The target is a DUF4087 domain-containing protein from Rhizobiaceae, possibly a single domain of it, with the sequence: MKTIRLALAALIGLGASSALAAPENRCGWVMNPTPGNWYLLDRDGDWTLSEQGSENEALGMENIGDISAGDYVASNGNYGYACGCMKVEADHAAKRITAVYSFSQKKISQCSKDKSLPKPE

The starting design is a 71-residue minibinder with the sequence: GIKPYSKYPLSKPFTPEDFKEFDEESNKERKKIKEELKKEGKYDPKIFNKAQKEAFKKVYDKYMKRALARQ

A model of the two together, with the target as the first chain:
Amino acid sequence: MKTIRLALAALIGLGASSALAAPENRCGWVMNPTPGNWYLLDRDGDWTLSEQGSENEALGMENIGDISAGDYVASNGNYGYACGCMKVEADHAAKRITAVYSFSQKKISQCSKDKSLPKPE
Amino acid sequence: GIKPYSKYPLSKPFTPEDFKEFDEESNKERKKIKEELKKEGKYDPKIFNKAQKEAFKKVYDKYMKRALARQ
Repeated sequence: MKTIRLALAALIGLGASSALAAPENRCGWVMNPTPGNWYLLDRDGDWTLSEQGSENEALGMENIGDISAGDYVASNGNYGYACGCMKVEADHAAKRITAVYSFSQKKISQCSKDKSLPKPE
Repeated sequence: GIKPYSKYPLSKPFTPEDFKEFDEESNKERKKIKEELKKEGKYDPKIFNKAQKEAFKKVYDKYMKRALARQ
């Protein structure tokens, strides 16, 4: 009788879906303090979405829309910061947000009362 | 940690004066675009974002070309 069945049983468990970069929900200070510079300041520190002259802008920046249309601090004329939550793709090693899938702008008070967040100014 | 406003990166080879002028012009253009879209009844946050990015690139390229010409 054949005993070869043992050699075929070792195939499973290698579905190393290690490429699962599940989207993250991140909330904090959404910063656009100067033209072309975008950051998220959350409980884990500073994340870069975009910087002047860089080709490394996050995909889906249009999903943030216009933070100056909501509850917003105009720290530099029509530039400034807001409080928000975003669903993102993040590069933790580089501390970059590489994609924005959705954005929900919150009241400034949600971030200003959150002691886990750094100060935006 | 937290960066003071004045500590956000400047594009090389911008001088501080280049950055100030670029910031001021970008501010005016952003305001103008939003006002024009609203006047035309076309304002939408995504439309504004796209138009602002296009205007930002034109203003940025103007100042960058000027700064490089000084080298």

The site is built largely from target loops. Target P35, G36 and Y79 offer a packing surface, flanked by the polar N76 and N78, while target E57, E62 and D66 supply negative charge. The binder covers this region with two helices, the loop between them and an N-terminal loop. All structures here are predictions, and each statement about binding rests on a computed assessment of their interfaces rather than on measurement. Every mutant is made from and compared with the current lead, initially the starting design.

## Mutant 1: S26→A

S26→A, in the binder's first helix, is predicted to bind far worse. The serine rests against target P35 and Y79, whereas the mutant cannot be placed reliably on the target. Alanine removes only a hydroxyl, and these packing contacts do not explain so large an effect.

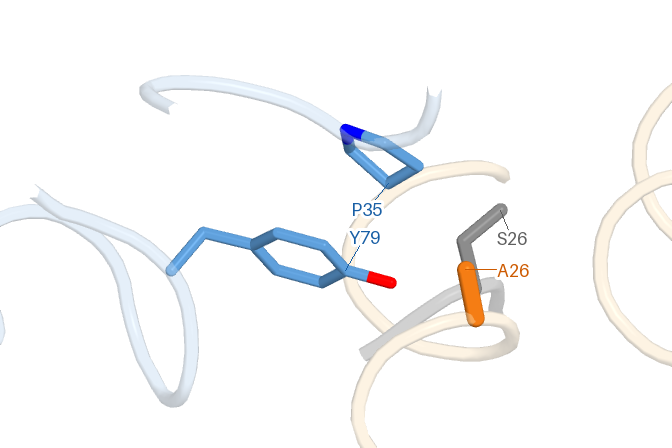
S26→A beside target P35 and Y79, with the old side chain in gray, the new one in orange and target residues in blue. Throughout, dashed lines are the polar contacts of just the one model drawn; the discussion ignores those that don't recur across predictions.

## Mutant 2: K31→E

The charge reversal K31→E, further along the first helix, is computed to be strongly unfavorable. The lysine only grazes target N78, yet the mutant yields no dependable model of the complex. So marginal a contact leaves the cause unclear.

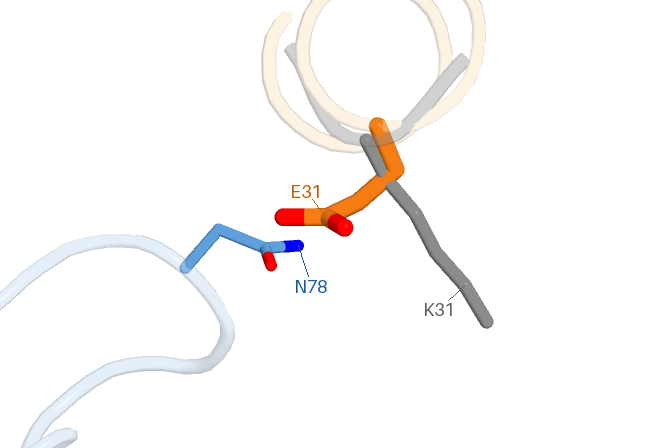
K31→E near target N78, with the mutant superimposed on the earlier design's pose.

## Mutant 3: F14→I

F14→I, in the binder's N-terminal loop, ranks lower. Neither side chain stays in contact with the target, so any explanation is indirect: the aromatic ring may support the binder's own fold better than the smaller, branched isoleucine.

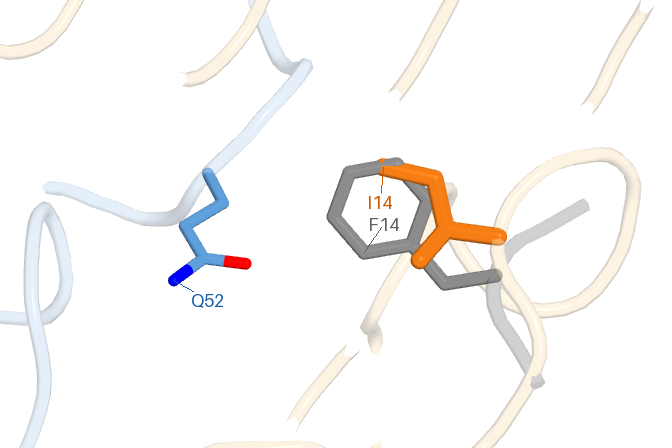
F14→I, shown with target Q52.

## Mutant 4: R30→K/K34→V/Q52→N

Spanning both helices, R30→K/K34→V/Q52→N is predicted to destabilize the complex severely. In the current lead, binder R30 and K34 both form salt bridges with target D66. R30 also engages target N78 and Y79, K34 hydrogen-bonds to target S68, and binder Q52 just reaches target Y79. The mutant's placement is uncertain. Weaker charge pairing at D66 is plausible, but no single replacement can be blamed.

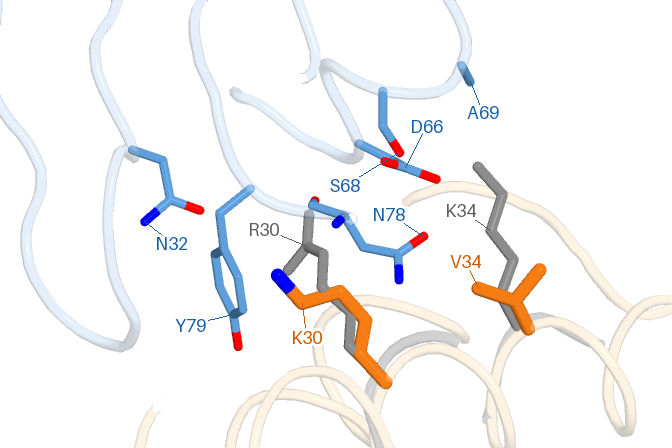
R30→K/K34→V overlaid on the earlier design's pose, with target N32, D66, S68, A69, N78 and Y79.

## Mutant 5: K31→N

With K31→N, computed binding goes up. The lysine's glancing contact becomes a hydrogen bond to target N78, probably because a short amide, able to donate and accept, pairs well with another asparagine. Binder N27 trades its backbone hydrogen bond to N78 for packing, and binder S26 stops packing against target Y79. This mutant becomes the current lead.

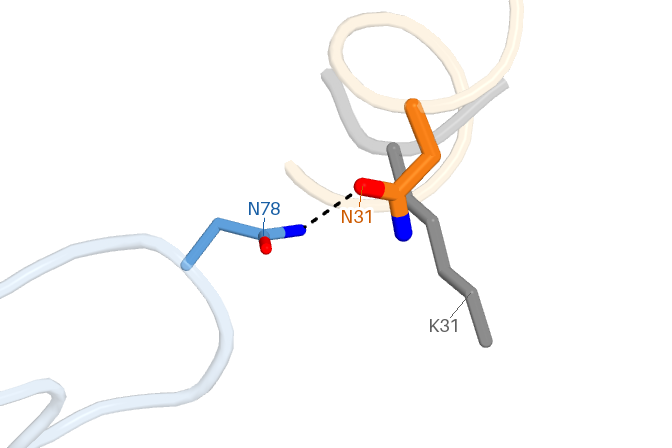
K31→N beside target N78.

## Mutant 6: Y43→F

Y43→F, in the loop between the binder's helices, ranks far lower. The tyrosine hydrogen-bonds to target D66, and phenylalanine keeps the ring without the hydroxyl. No reliable binding mode emerges, suggesting that this bond helps anchor the binder.

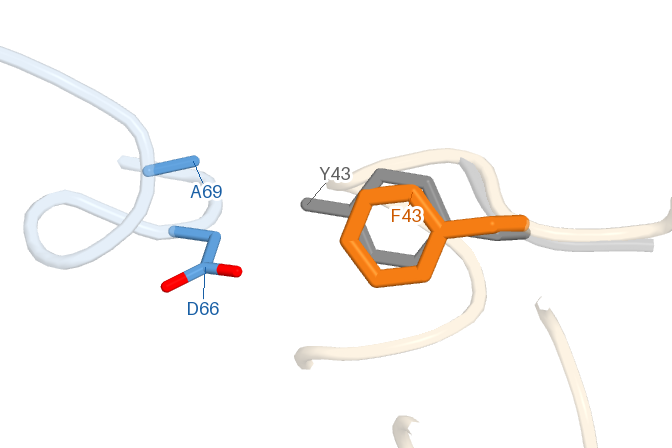
Y43→F placed on the earlier design's pose, with target D66 and A69.

## Mutant 7: P9→L

Computed binding goes down sharply with P9→L, in the N-terminal loop. The proline lies against target E51, while the leucine mutant has no well-defined position on the target. Because proline restricts its own backbone, it may contribute by shaping the loop.

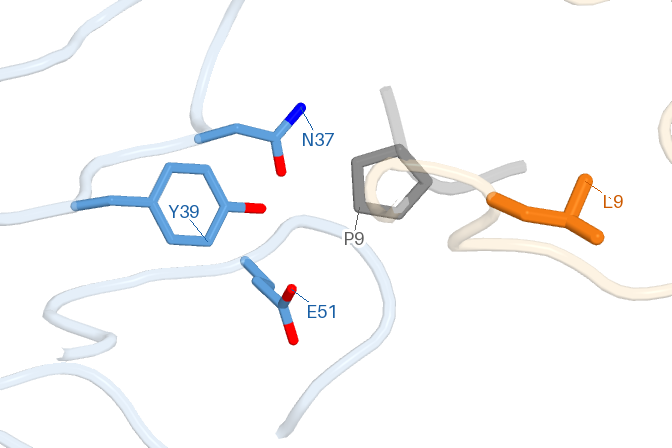
P9→L with target N37, Y39 and E51.

## Mutant 8: K53→R

K53→R, in the second helix, is predicted to stabilize the complex. Lysine forms a salt bridge with target E57; arginine pairs with both E57 and E62 and lies against target M61. Its longer reach and broad guanidinium group appear to suit this acidic patch. Binder K46 and N49 also gain contacts with target E62, and binder K57 pairs with target E57, although binder N27 loses its packing against target N78. The replacement is carried forward.

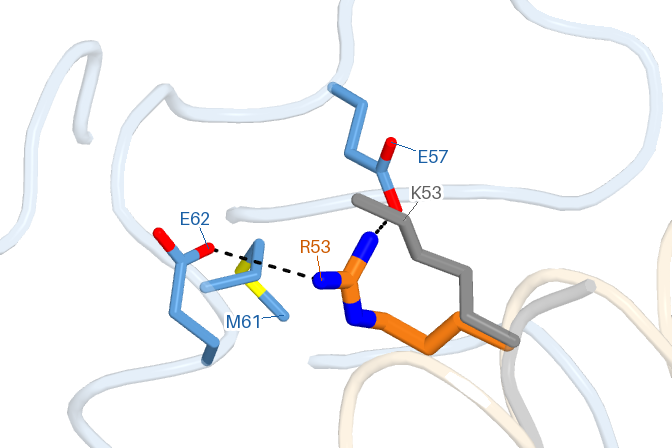
K53→R among target E57, M61 and E62.

## Mutant 9: N31→E

N31→E leaves computed binding essentially unchanged. Glutamate maintains a hydrogen bond to target N78 and adds some packing there. The same residue is strongly unfavorable in the starting design, so its effect seems to depend on the rest of the binder. The current lead keeps N31.

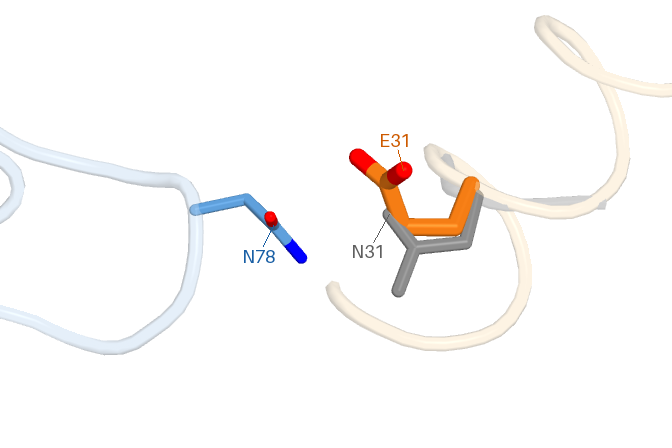
N31→E beside target N78.

## Mutant 10: F56→D

F56→D, in the second helix, is predicted to bind better. The phenylalanine packs against target P35, G36 and Q52. Aspartate packs against target P35 and Y79 and hydrogen-bonds to Y79 and the G36 backbone, while its own backbone bonds to target Q52. A surface that accommodates a ring thus seems better served by a small acceptor that satisfies its polar groups. Binder Q52 also gains a hydrogen bond to target N32, and binder S26 packs against Y79 again. D56 joins the current lead.

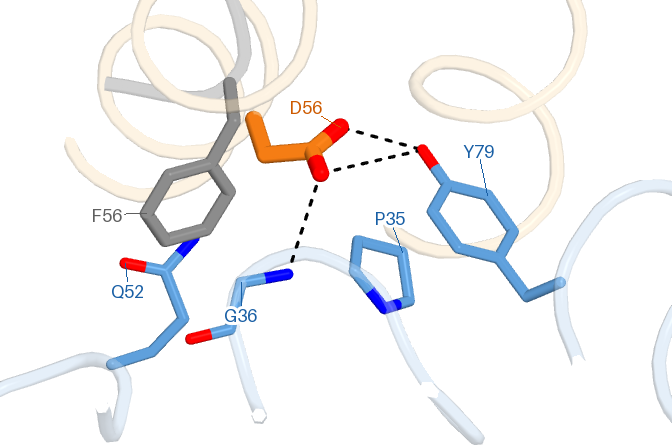
F56→D with target P35, G36, Q52 and Y79.

## Mutant 11: S26→A

Made in this background, S26→A ranks about level with the current lead. Alanine preserves the packing against target P35 and Y79, as well as the hydrogen bond from its backbone to Y79. The contrast with the first mutant suggests that the intervening replacements have made the interface more tolerant. The replacement is not adopted.

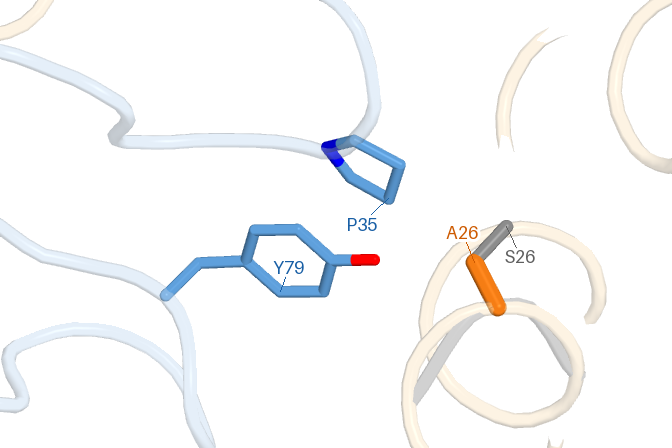
S26→A against target P35 and Y79.

## Mutant 12: R30→L

R30→L, in the first helix, is computed to be unfavorable. Leucine still lies against target N78 and Y79 but cannot reproduce the salt bridge to target D66 or the hydrogen bond to target S68. Binder N27 and K34 gain hydrogen bonds, while binder S26, P45 and K46 lose contacts. The cost may reflect the missing polar interactions, this wider rearrangement, or both.

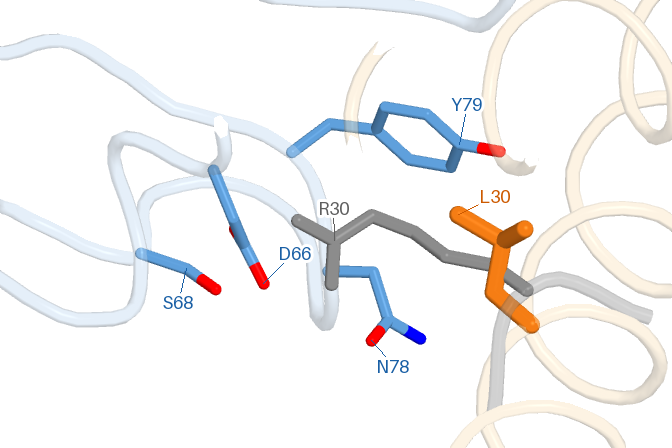
R30→L with target D66, S68, N78 and Y79.

## Mutant 13: N31→E

With binder D56 now present, N31→E is predicted to bind about equally well. The hydrogen bond to target N78 dwindles to a faint contact, which implies that this bond matters little in the present design. Asparagine is retained.

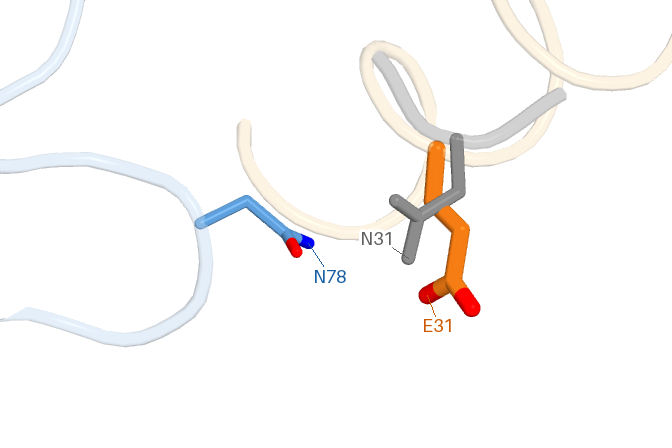
N31→E near target N78.

## Mutant 14: D23→V

D23→V, in the first helix, is computed to be neutral. Valine keeps the packing against target P35 but gives up the hydrogen bond to target N76. Binder F19 gains contact with target T34, perhaps in compensation, while binder S26 loses its backbone bond to target Y79. The current lead stands.

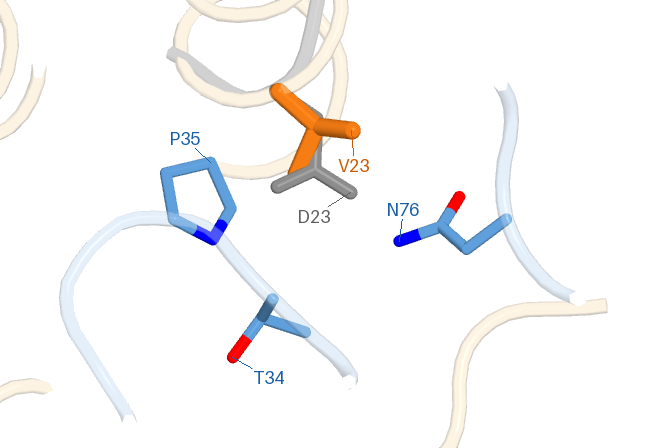
D23→V with target T34, P35 and N76.

## Mutant 15: L10→G/F22→M/S26→A

L10→G/F22→M/S26→A, in the N-terminal loop and first helix, ranks higher. Binder L10 packs against target E51 and Q52, whereas glycine only skims target Q52 and G53. Likewise, binder F22 lies against target P35 and Q52, whereas methionine scarcely reaches P35. Binder A26 keeps the packing against target P35 and Y79 without the backbone hydrogen bond, and binder Y8 gains contact with target N37.

These mostly thinner contacts do not account for the gain, although a more flexible loop might let Y8 settle better. The credit belongs to the combination, and all three replacements are carried forward.

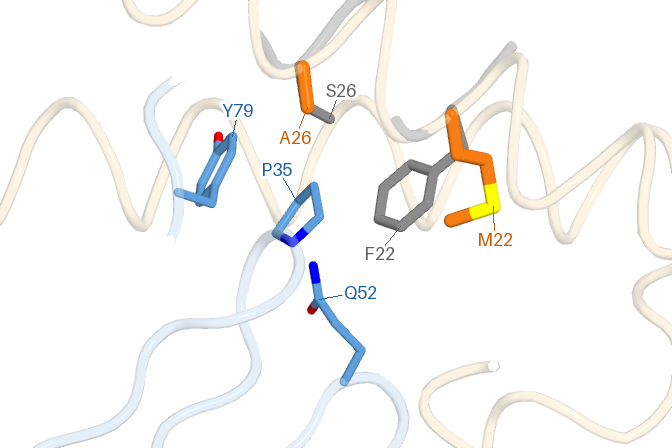
F22→M/S26→A with target P35, Q52 and Y79.

## Mutant 16: D56→F

The reversion D56→F is predicted to destabilize the complex. The ring packs against target P35, G36 and Q52, but the hydrogen bonds from this position to target G36, Q52 and Y79 disappear. So do those from binder D23 to target N76 and from binder Q52 to target N32. Having been exchanged in both directions, position 56 appears to favor polar pairing over aromatic bulk, and aspartate stays.

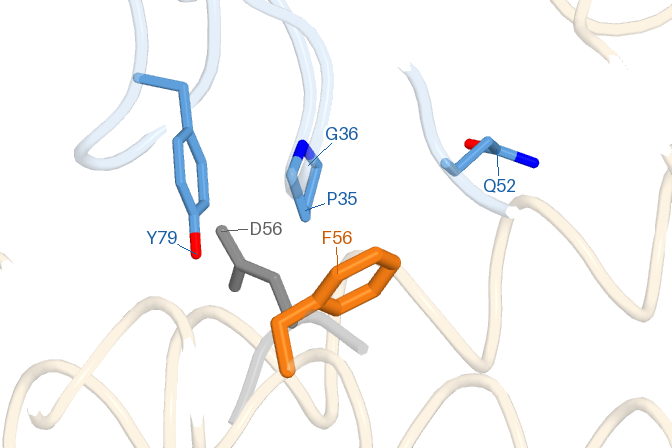
D56→F with target P35, G36, Q52 and Y79.

## Mutant 17: R30→I/K34→Q/Y60→F

Computed binding holds steady with R30→I/K34→Q/Y60→F. Both salt bridges to target D66 vanish, along with the hydrogen bonds to target S68. However, binder I30 still packs against target N78 and Y79, binder Q34 hydrogen-bonds to D66, and binder F60, in the second helix, preserves the packing against target Q52 and G53. Neutral donors may therefore suffice at D66 in this background, though the contacts do not establish why this combination is tolerated when R30→L is not. It is not adopted.

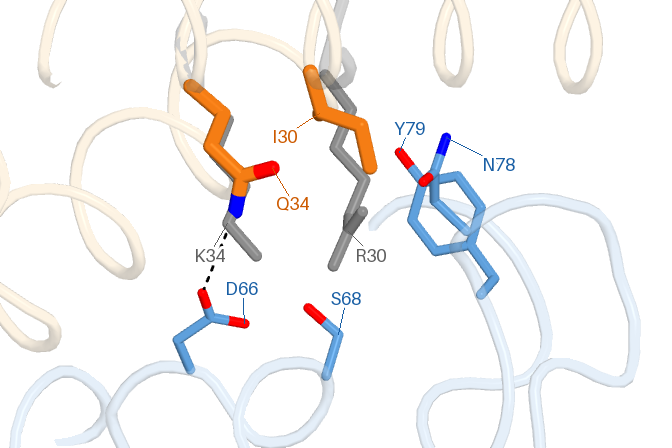
R30→I/K34→Q with target D66, S68, N78 and Y79.

## Mutant 18: N31→E

N31→E again ranks neither higher nor lower. Glutamate hydrogen-bonds to target N78, as asparagine does, and also packs against it. A salt bridge appears between binder K3 and target E51 without evident benefit, and N31 remains.

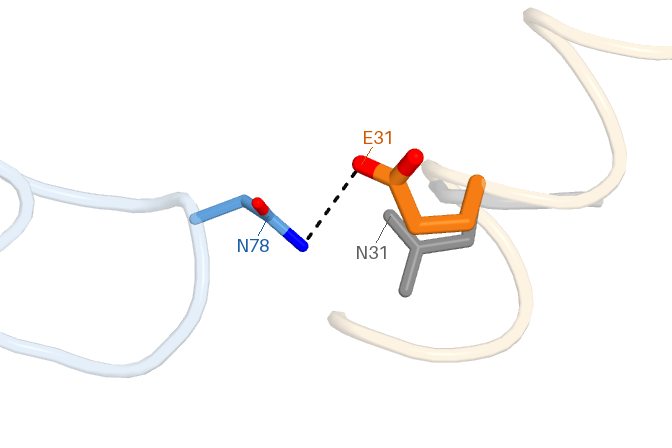
N31→E alongside target N78.

## Mutant 19: D23→A

D23→A makes little difference to predicted binding. Aspartate packs against target P35 and hydrogen-bonds to target N76, while alanine merely brushes both. Together with the valine mutant, this suggests that the bond to N76 is dispensable. The current lead is unchanged.

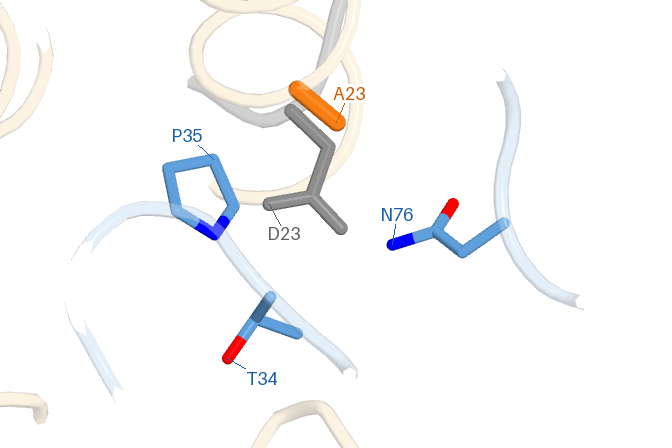
D23→A with target T34, P35 and N76.

## The final design and the target's preferences

The best design carries L10→G/F22→M/S26→A/K31→N/K53→R/F56→D. It is predicted to bind far better than the starting design, and its interface is modelled with confidence.

Its sequence is: GIKPYSKYPGSKPFTPEDFKEMDEEANKERNKIKEELKKEGKYDPKIFNKAQREADKKVYDKYMKRALARQ

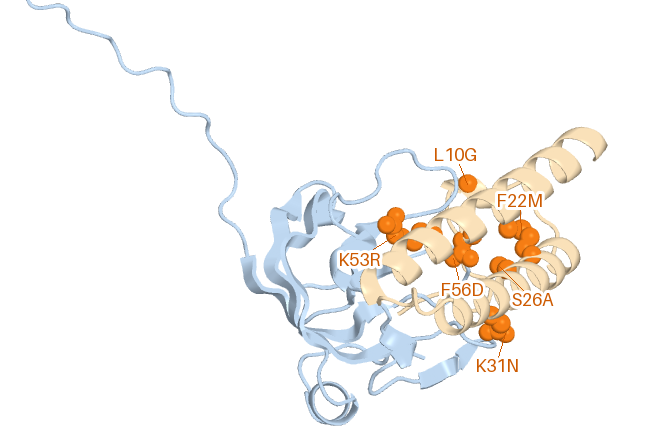
The whole final complex, with the target in pale blue, the binder in pale orange and side chains that differ from the start as orange spheres.

The predictions favor a binder that matches the target's polar groups closely. The clearest preferences lie in the second helix: aspartate at position 56, hydrogen-bonding to target G36 and Y79, and arginine at 53, spanning target E57 and E62. Target D66 is well served by the hydroxyl of binder Y43 together with R30 and K34, although isoleucine and glutamine at those two positions are tolerated in combination with F60.

The first helix is more permissive once the rest of the interface has improved. Facing target N78, asparagine at binder position 31 is favored over lysine, and glutamate does about as well in the later designs only. Position 26 holds a small residue against target P35 and Y79, with alanine likewise accepted only later, and position 23 takes aspartate, valine or alanine. The predictions argue against phenylalanine at binder positions 43 and 56, a lone change to leucine at 30, and leucine at 9 or isoleucine at 14, where proline and phenylalanine may preserve the binder's own shape.